# Tuning a helical minibinder against ependymin-related protein 1

The target was mammalian ependymin-related protein 1 from sticklebacks (Gasterosteidae), possibly a single domain of it: MHRLLFVFIAAAGASVLGLPGKEASPSAAAPCVAPLQWEGRWVMYDHSTGRNVRASVSYDGLKQRLRVLQRNQKHAPCQRFFEYIYLYQSMVMFQIDQKTKDCSKISLTEAWDPFDIPDNSTFEDQYFIGGPGDNVEVQEWSDRKPARRHEAWVGIYTLKDCYPVQETYAKNSSVITSTRFFNIQLGISDPDVFTPPSTCQSARPERMAESDC

The starting binder was a two-helix design of 66 residues: NKKEIRHKILYHYFGVLDRIDSLFEIAEDLLDETGDEEAYDEMADILDKIEKDHIKLVEMMLEALK

Backbone model:
């Protein structure tokens, strides 16, 4: 449960990555508009356990659907790797064990939360990020929602094209994840990735455990 | 200046992560070409450790700026 929530829910969390981002450029322009459809990769890192989960991602904000195919092959005998297909127009998620093809169909209880910068976000900072010869300018934003939510979100998006680079989500001081995005290509090349496999016709209602330990 | 130091830290945080991701892609390409799952698992374990240690170091540096 906690892992899936971390992908889609955003709240202010600049303190997670460092100093409060008091910026001297107060232009306070509206956040850039993120792409509605893309394919790429992500790494979801849990700061409390040091666990990484790498995945191939197909994101369709127009039809409110997300497909996550976990790619990390670890030696740990207890680890399970899943395909997830989220269909928010139907408010269901399918969890498919990649080894056995066992399928669970889970009701979604939270609204669609796109990969974007919410309109009411706070601008925190702007800087370059690096690789040799490939400087990219990014903006850092936080969602400082009312305290009753008790959640923090920080998003780092490219300035030019508004692609996600990293999102850090803190549900509380013990549940903090960072999702890093790379190899993004616009559009959905094969929409059949959102179609649950045939084993999901007999799907169970119970979520499968991600670790047997 | 703390802001300049923060920008330098973040510059390299993402830069090193980009290189680690590239090495993961190479490890996957080697798996596709050779079919050697055991070698891939060993390379992925090493890369995961490097990434974990890099992230931890950056968190320590950012904490020190507070």
């Amino acid at each position: 449960m906690h892992r899936l929530l971390f992908v889609f829910i955003a709240a202010a969390g600049a303190s997670v990555l460092g100093l409060p981002g008091k910026e001297a450029s107060p232009s306070a322009a509206a956040p850039c508009v993120a792409p509605l459809q893309w394919e790429g990769r992500w790494v979801m890192y849990d700061h409390s356990t040091g666990r990484n989960v790498r995945a191939s991602v197909s994101y369709d904000g127009l039809k409110q659907r997300l497909r996550v195919l976990q790619r990390n092959q670890k030696h740990a005998p207890c680890q399970r790797f899943f395909e997830y297909i989220y269909l928010y127009q139907s408010m269901v998620m399918f969890q498919i064990d990649q080894k056995t093809k066992d399928c669970s169909k889970i009701s979604l209880t939270e609204a669609w939360d796109p990969f974007d910068i919410p309109d009411n976000s706070t601008f925190e900072d702007q800087y370059f990020i690096g690789g040799p010869g490939d400087n990219v300018e990014v903006q850092e934003w936080s969602d400082r929602k009312p305290a009753r939510r008790h959640e923090a979100w920080v998003g780092i998006y490219t300035l030019k094209d508004c692609y996600p680079v990293q999102e850090t989500y803190a549900k509380n001081s013990s549940v903090i994840t960072s999702t890093r995005f790379f190899n993004i290509q616009l559009g959905i090349s094969d929409p059949d990735v959102f179609t649950p496999p045939s084993t999901c016709q007999s799907a169970r209602p119970e979520r499968m455990a991600e670790s047997d330990c | 200046n703390k802001k300049e130091i923060r920008h330098k830290i973040l510059y390299h945080y993402f830069g090193v992560l980009d290189r680690i991701d590239s090495l993961f892609e190479i490890a996957e390409d080697l798996l596709d070409e050779t079919g050697d799952e055991e070698a891939y698992d060993e390379m992925a374990d090493i890369l995961d450790k490097i990434e974990k240690d890099h992230i931890k170091l950056v968190e320590m540096m950012l904490e020190a700026l507070k």

The binder's first helix lay across the target's strands and loops. It met acidic Asp125 and Glu140 at one end, a largely hydrophobic patch around Tyr127 and Ile129 in the middle, and basic Arg41, Arg54 and Arg180 further along. The second helix also reached this basic region. All structures here were predicted, and every verdict on binding was computed from them rather than measured.

## Y13K + D48Y

Binder Tyr13 hydrogen-bonded to target Gln166, while Asp48 grazed target Asn52. The pair was flagged as probably far looser than the starting design. No reliable complex emerged. Lysine may have been a poor substitute for the aromatic hydrogen-bond partner, or the new tyrosine may have crowded the interface.

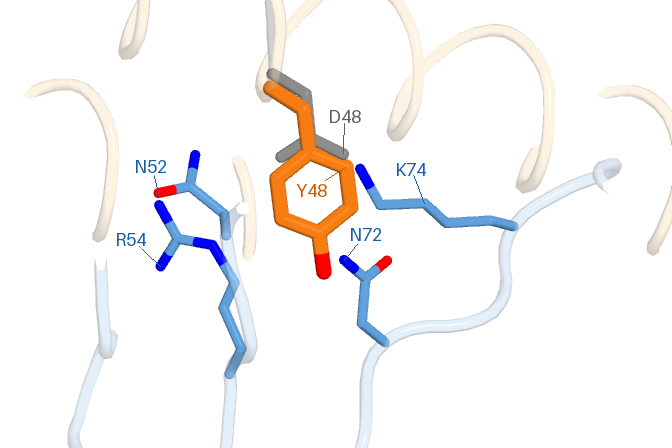
D48Y laid onto the earlier pose near target Asn52, Arg54, Asn72 and Lys74, with the old side chain gray, the new one orange and target residues blue. Dashes in these pictures mark polar contacts in a single prediction; the text goes by what most predictions agree on, which may be fewer bonds.

## Y11H + E28V

Binder Tyr11 rested against target Phe128, Ile129 and Gly130 and hydrogen-bonded to Asn135. Glu28 formed a salt bridge with target Arg41. The predicted outcome was a large loss of binding, with no dependable placement. Histidine lacks tyrosine's reach and valine has no charge, so either could have removed an anchor.

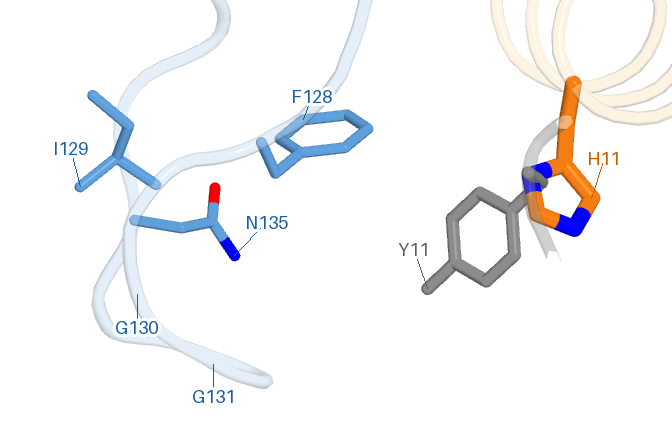
Y11H beside target Phe128, Ile129, Gly130, Gly131 and Asn135.

## D48A + E51D + E59Q

Binder Glu51 bridged target Arg54 and Arg180 and hydrogen-bonded to Asn52. Asp48 was marginal, and Glu59 had no steady partner. The model suggested much lower affinity and could not settle on a pose. Aspartate keeps the charge at position 51 but may have been too short to serve both arginines.

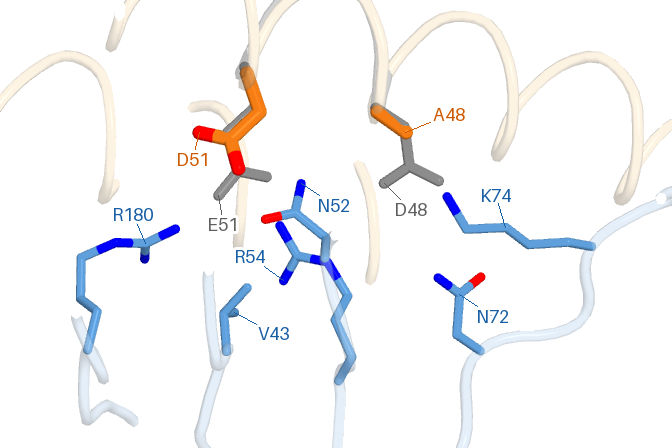
E51D and D48A laid onto the earlier pose near target Asn52, Arg54 and Arg180.

## F14L + D48E

Binder Phe14 nestled among target Ile129, Ile156, Val165 and Gln166, whereas Asp48 only brushed target Asn52. This variant was probably far looser, and its position was uncertain. Leucine plausibly underfilled the ring's hydrophobic seat, although the change at 48 could also have contributed.

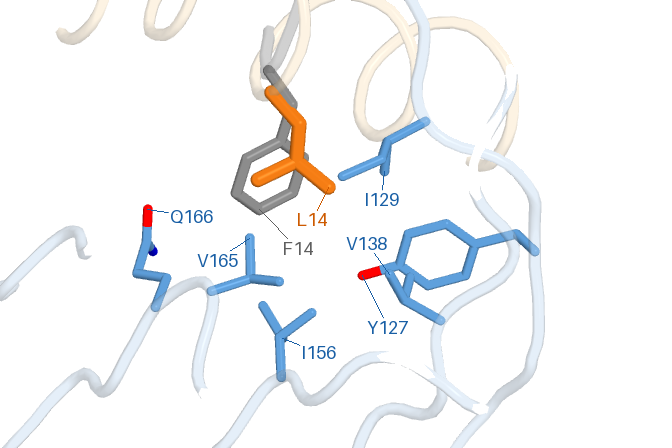
F14L laid onto the earlier pose near target Ile129, Ile156, Val165 and Gln166.

## H7R + G15S + R19P

Binder His7 hydrogen-bonded to target Asp125 and leaned on Tyr127. Gly15 made a backbone hydrogen bond with target Gly130, and Arg19 skimmed target Pro132. The computed outcome was a severe loss of binding, without a credible complex. Proline may have disrupted the helix, and serine may have obstructed the close backbone approach.

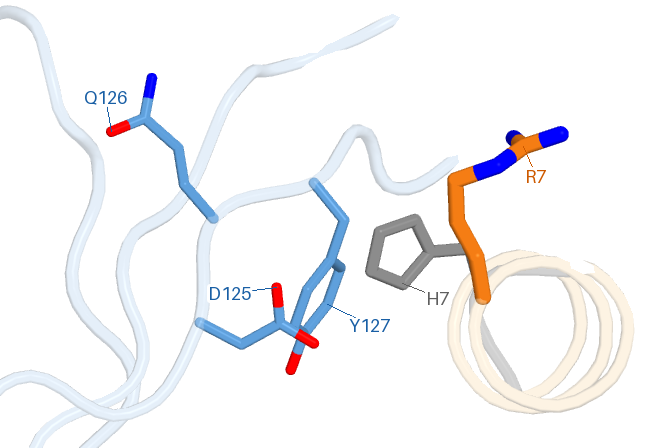
H7R laid onto the earlier pose near target Asp125, Gln126 and Tyr127.

## D21E + E59A

Binder Asp21 formed salt bridges with target Arg54 and Arg180 and touched Phe182; Glu59 had no regular contact. The model suggested higher affinity, and this variant became the current lead.

Glu21 kept Arg54 and Phe182 but exchanged Arg180 for Arg41, against which binder Glu25 now also rested. The longer acid may have fitted the arginine cluster better. Ala59 made no steady contact, but its contribution was not separated.

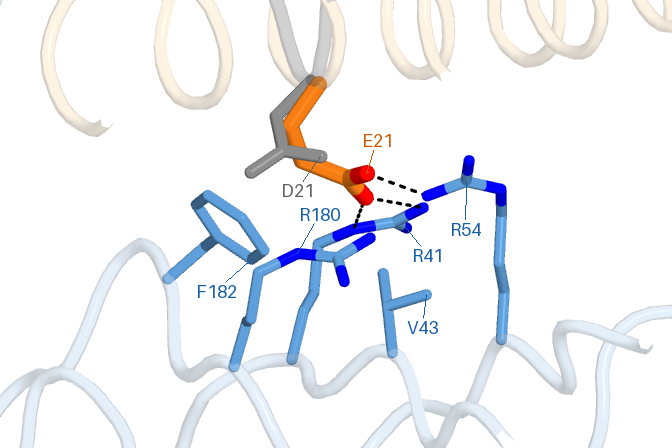
D21E among target Arg41, Val43, Arg54, Arg180 and Phe182.

## K3V + L31I + I55F

Binder Lys3, Leu31 and Ile55 lightly touched target Asp125, Arg71 and Arg180, respectively. The combination was flagged as probably much looser than the current lead. No trustworthy pose was found, and such faint original contacts did not explain the loss.

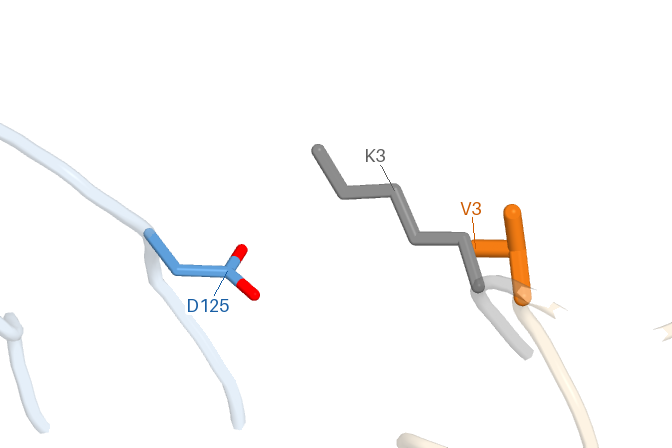
K3V laid onto the earlier pose near target Asp125.

## D18S + E25Q

Binder Asp18 lay against target Pro132. Glu25 formed a salt bridge with target Arg41 and a hydrogen bond with Asn183. The predicted outcome was no real change in binding, and the lead stood. Ser18 still met Pro132, while Gln25 retained the Arg41 packing and the Asn183 bond. The salt bridge seemed dispensable, perhaps because other binder acids served Arg41.

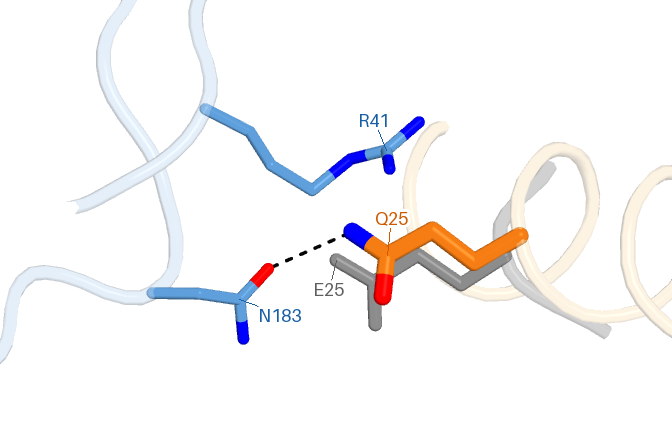
E25Q beside target Arg41 and Asn183.

## E21M + L23G + E25Q

Binder Glu21 bridged target Arg41 and Arg54, Glu25 engaged target Arg41 and Asn183, and Leu23 had no lasting contact. The model suggested far lower affinity and gave no reliable placement. Since E25Q had been tolerated, likelier causes were the missing charge at 21 or a helix loosened by glycine.

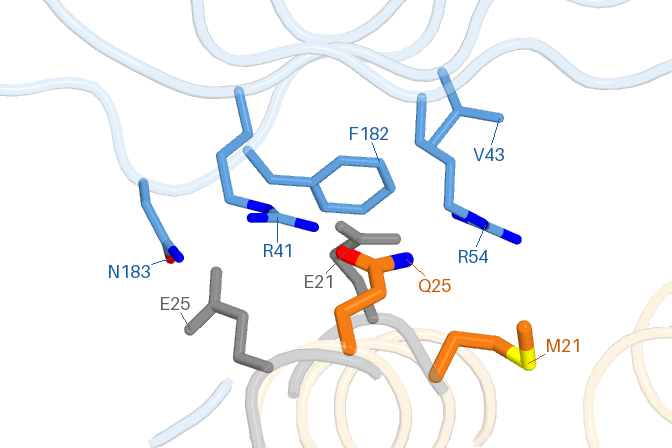
E25Q and E21M laid onto the earlier pose near target Arg41, Arg54, Phe182 and Asn183.

## E25Q + D41N + H54F

Binder Glu25 engaged target Arg41 and Asn183, Asp41 lay against target Lys74, and His54 had no steady partner. This variant was flagged as probably tighter and became the current lead, carrying all three mutations forward.

Gln25 kept its packing and hydrogen bond. Asn41 added contact with target His75, including a hydrogen bond to its backbone, while Phe54 stayed off the target. Binder Asp45 replaced Glu37 as the salt-bridge partner of target Lys74, and binder Tyr13 and Ile55 settled against target Gln166 and Leu4, respectively. A better fit to the Lys74 loop was a plausible cause, though no mutation was tested alone.

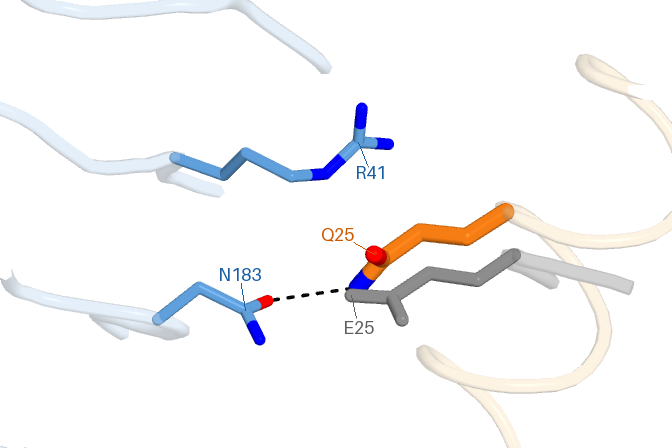
E25Q with target Arg41 and Asn183.

## E21M + E51D + L62Y

Binder Glu21 and Glu51 together engaged target Arg41, Arg54 and Arg180, while Leu62 touched target Val7. The expected outcome was a large loss of binding, and the pose was unresolved. E21M and E51D had each appeared in an earlier steep loss, suggesting that the arginines needed both charge and reach.

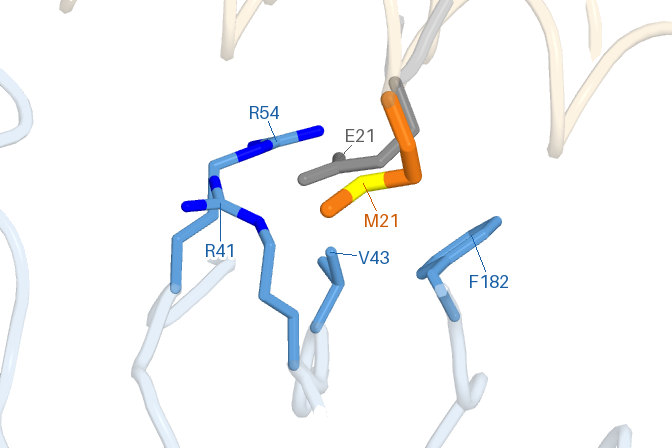
E21M laid onto the earlier pose near target Arg41, Val43, Arg54 and Phe182.

## K3R + D18S + M60I

Binder Lys3 sat near the like charge of target Lys22, Asp18 now grazed target Phe182, and Met60 had no regular contact. The model left affinity about where it was, so the lead stayed.

Arg3 formed a salt bridge with target Asp125, Ser18 remained marginal, and Ile60 brushed the target's own Arg3. Binder Tyr13 and Tyr40 lost packing, and Asn41 lost its bond to target His75, perhaps offsetting the new bridge.

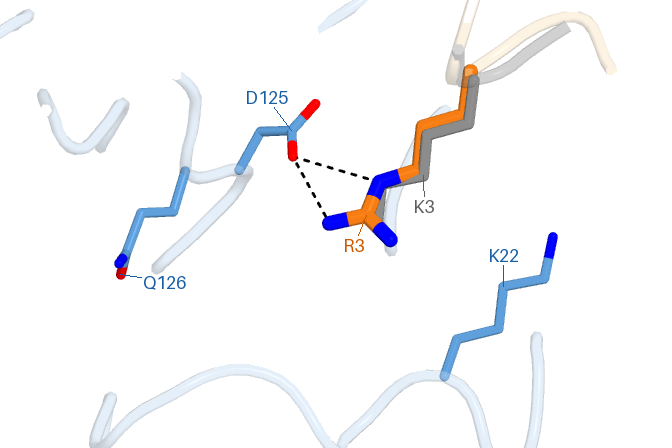
K3R near target Lys22, Asp125 and Gln126.

## D18S + D32E + M60I

Binder Asp18 and Asp32 skimmed target Phe182 and Arg71, respectively, and Met60 lacked a steady partner. The variant was probably indistinguishable from the current lead and was not kept. Ser18 still grazed Phe182, Glu32 and Ile60 made no stable contact, and binder Ile55 left target Leu4. These peripheral positions apparently mattered little.

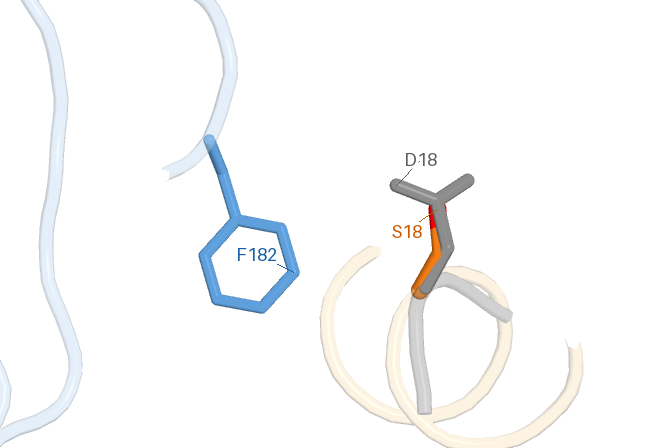
D18S beside target Phe182.

## K3R + D18S

Binder Lys3 was close to target Lys22, and Asp18 just reached target Phe182. The computed outcome was essentially unchanged binding, leaving the lead in place. Arg3 bridged to target Asp125 and touched Leu19. Binder Lys66 gained target Val16, while Tyr40 and Leu62 lost contacts, so the changes may have balanced out.

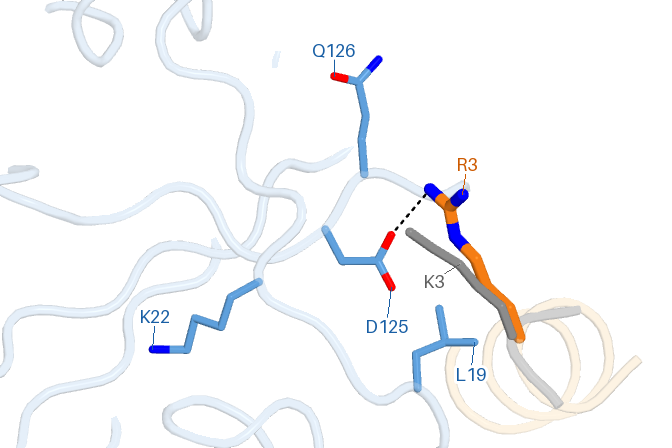
K3R among target Leu19, Lys22, Asp125 and Gln126.

## K3S + L17Q + E51K

Binder Lys3 neighbored target Lys22, Leu17 rested on target Arg180, and Glu51 bridged target Arg54 and Arg180. The model suggested far lower affinity, with no convincing complex. Lysine at 51 would face two positive side chains, making repulsion a likely cause, and Gln17 may also have weakened nonpolar packing.

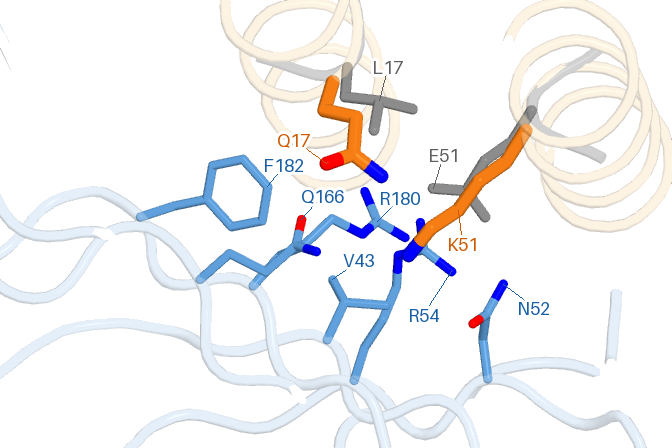
E51K and L17Q laid onto the earlier pose near target Asn52, Arg54, Arg180 and Phe182.

## Q25D + N41E + V58F

Binder Gln25 contacted target Arg41 and Asn183, Asn41 held target Lys74 and His75, and Val58 brushed target Phe8. The variant was flagged as probably looser than the current lead.

Asp25 bridged target Arg41 and Arg71, but binder Glu21 and Glu28 lost their bridges to that same Arg41. Glu41 kept only Lys74, which regained binder Glu37, and Phe58 had no steady contact. The added acids seemed to reshuffle salt bridges at the cost of hydrogen bonds.

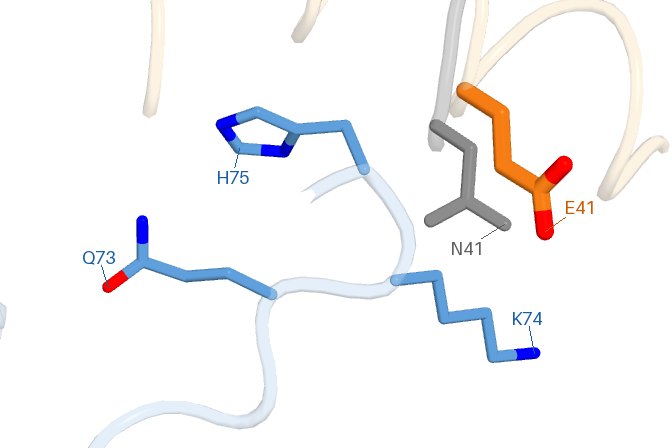
N41E beside target Gln73, Lys74 and His75.

## K3R + D36N

Binder Lys3 lay near target Lys22, while Asp36, in the connecting loop, had no regular partner. The predicted outcome was no appreciable change, and the lead remained. Arg3 again reached target Asp125, and Asn36 stayed uninvolved. The bridge may have added little because binder Arg6 and His7 already engaged that aspartate.

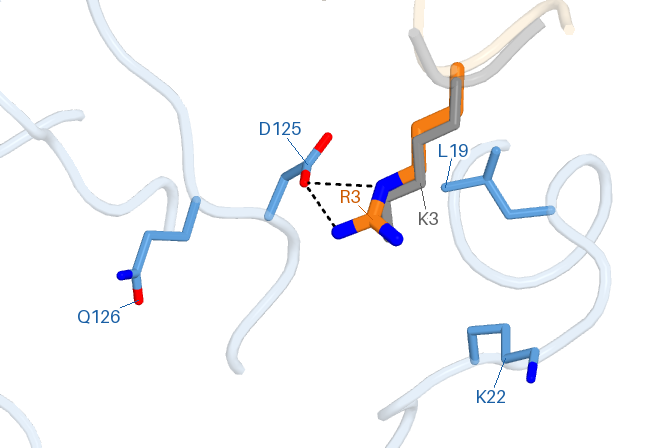
K3R near target Leu19, Lys22, Asp125 and Gln126.

## Y11Q + Y40H

Binder Tyr11 covered target Phe128 through Gly131 and hydrogen-bonded to Asn135 and the Gly131 backbone. Tyr40 rested on target Gln73 and bonded to the Asn72 backbone. The model suggested lower affinity, and the variant was set aside.

Gln11 kept Phe128 and Ile129 and bonded to the Gly130 backbone, but lost Gly131 and Asn135. His40 only grazed Gln73, and binder Ala59 lost contact with target Leu4. Both replacements probably lacked tyrosine's span.

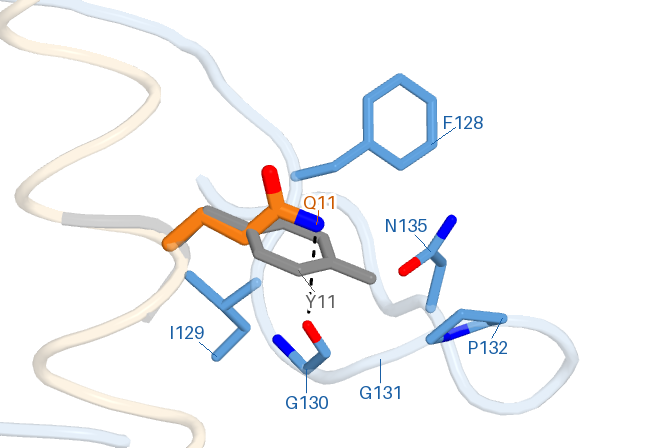
Y11Q beside target Phe128, Ile129, Gly130, Gly131 and Asn135.

## What this target wants from a binder

The best design carried D21E + E25Q + D41N + H54F + E59A. It had a confidently modelled interface and was predicted to bind far better than the start.

Its sequence was: NKKEIRHKILYHYFGVLDRIESLFQIAEDLLDETGDEEAYNEMADILDKIEKDFIKLVAMMLEALK

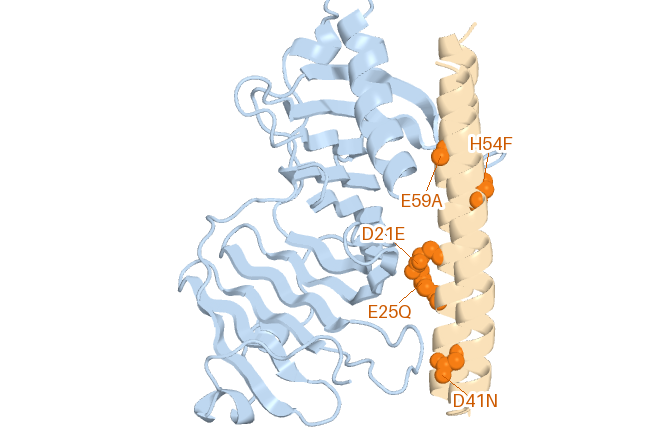
The final complex, with the target pale blue, the binder pale orange and side chains that differ from the start as orange spheres.

The predictions favored large aromatics on the binder's first helix: Tyr11 along the target's Phe128 to Asn135 stretch, Phe14 at Ile129, Ile156 and Val165, and Tyr13 at Gln166. Binder Arg6, His7 and Leu10 covered the region around target Asp125, Glu140 and Tyr127.

At the target's arginine cluster, they favored glutamates at binder positions 21 and 51, supported by Glu28 and the nonpolar Leu17. Neutral glutamine sufficed at 25. The target's Asn72 to His75 loop was best matched by hydrogen-bonding Tyr40 and Asn41, with binder Asp45 pairing with target Lys74. Binder Ile55, Ala59 and Leu62 offered nonpolar surface to target Leu4 and Val7.

The predictions argued against shrinking the aromatics, removing the charge at 21, shortening or reversing the acid at 51, and placing proline or new glycine within a helix. Extra salt bridges alone promised little. Because every variant combined mutations, these preferences remained inferences about the individual positions.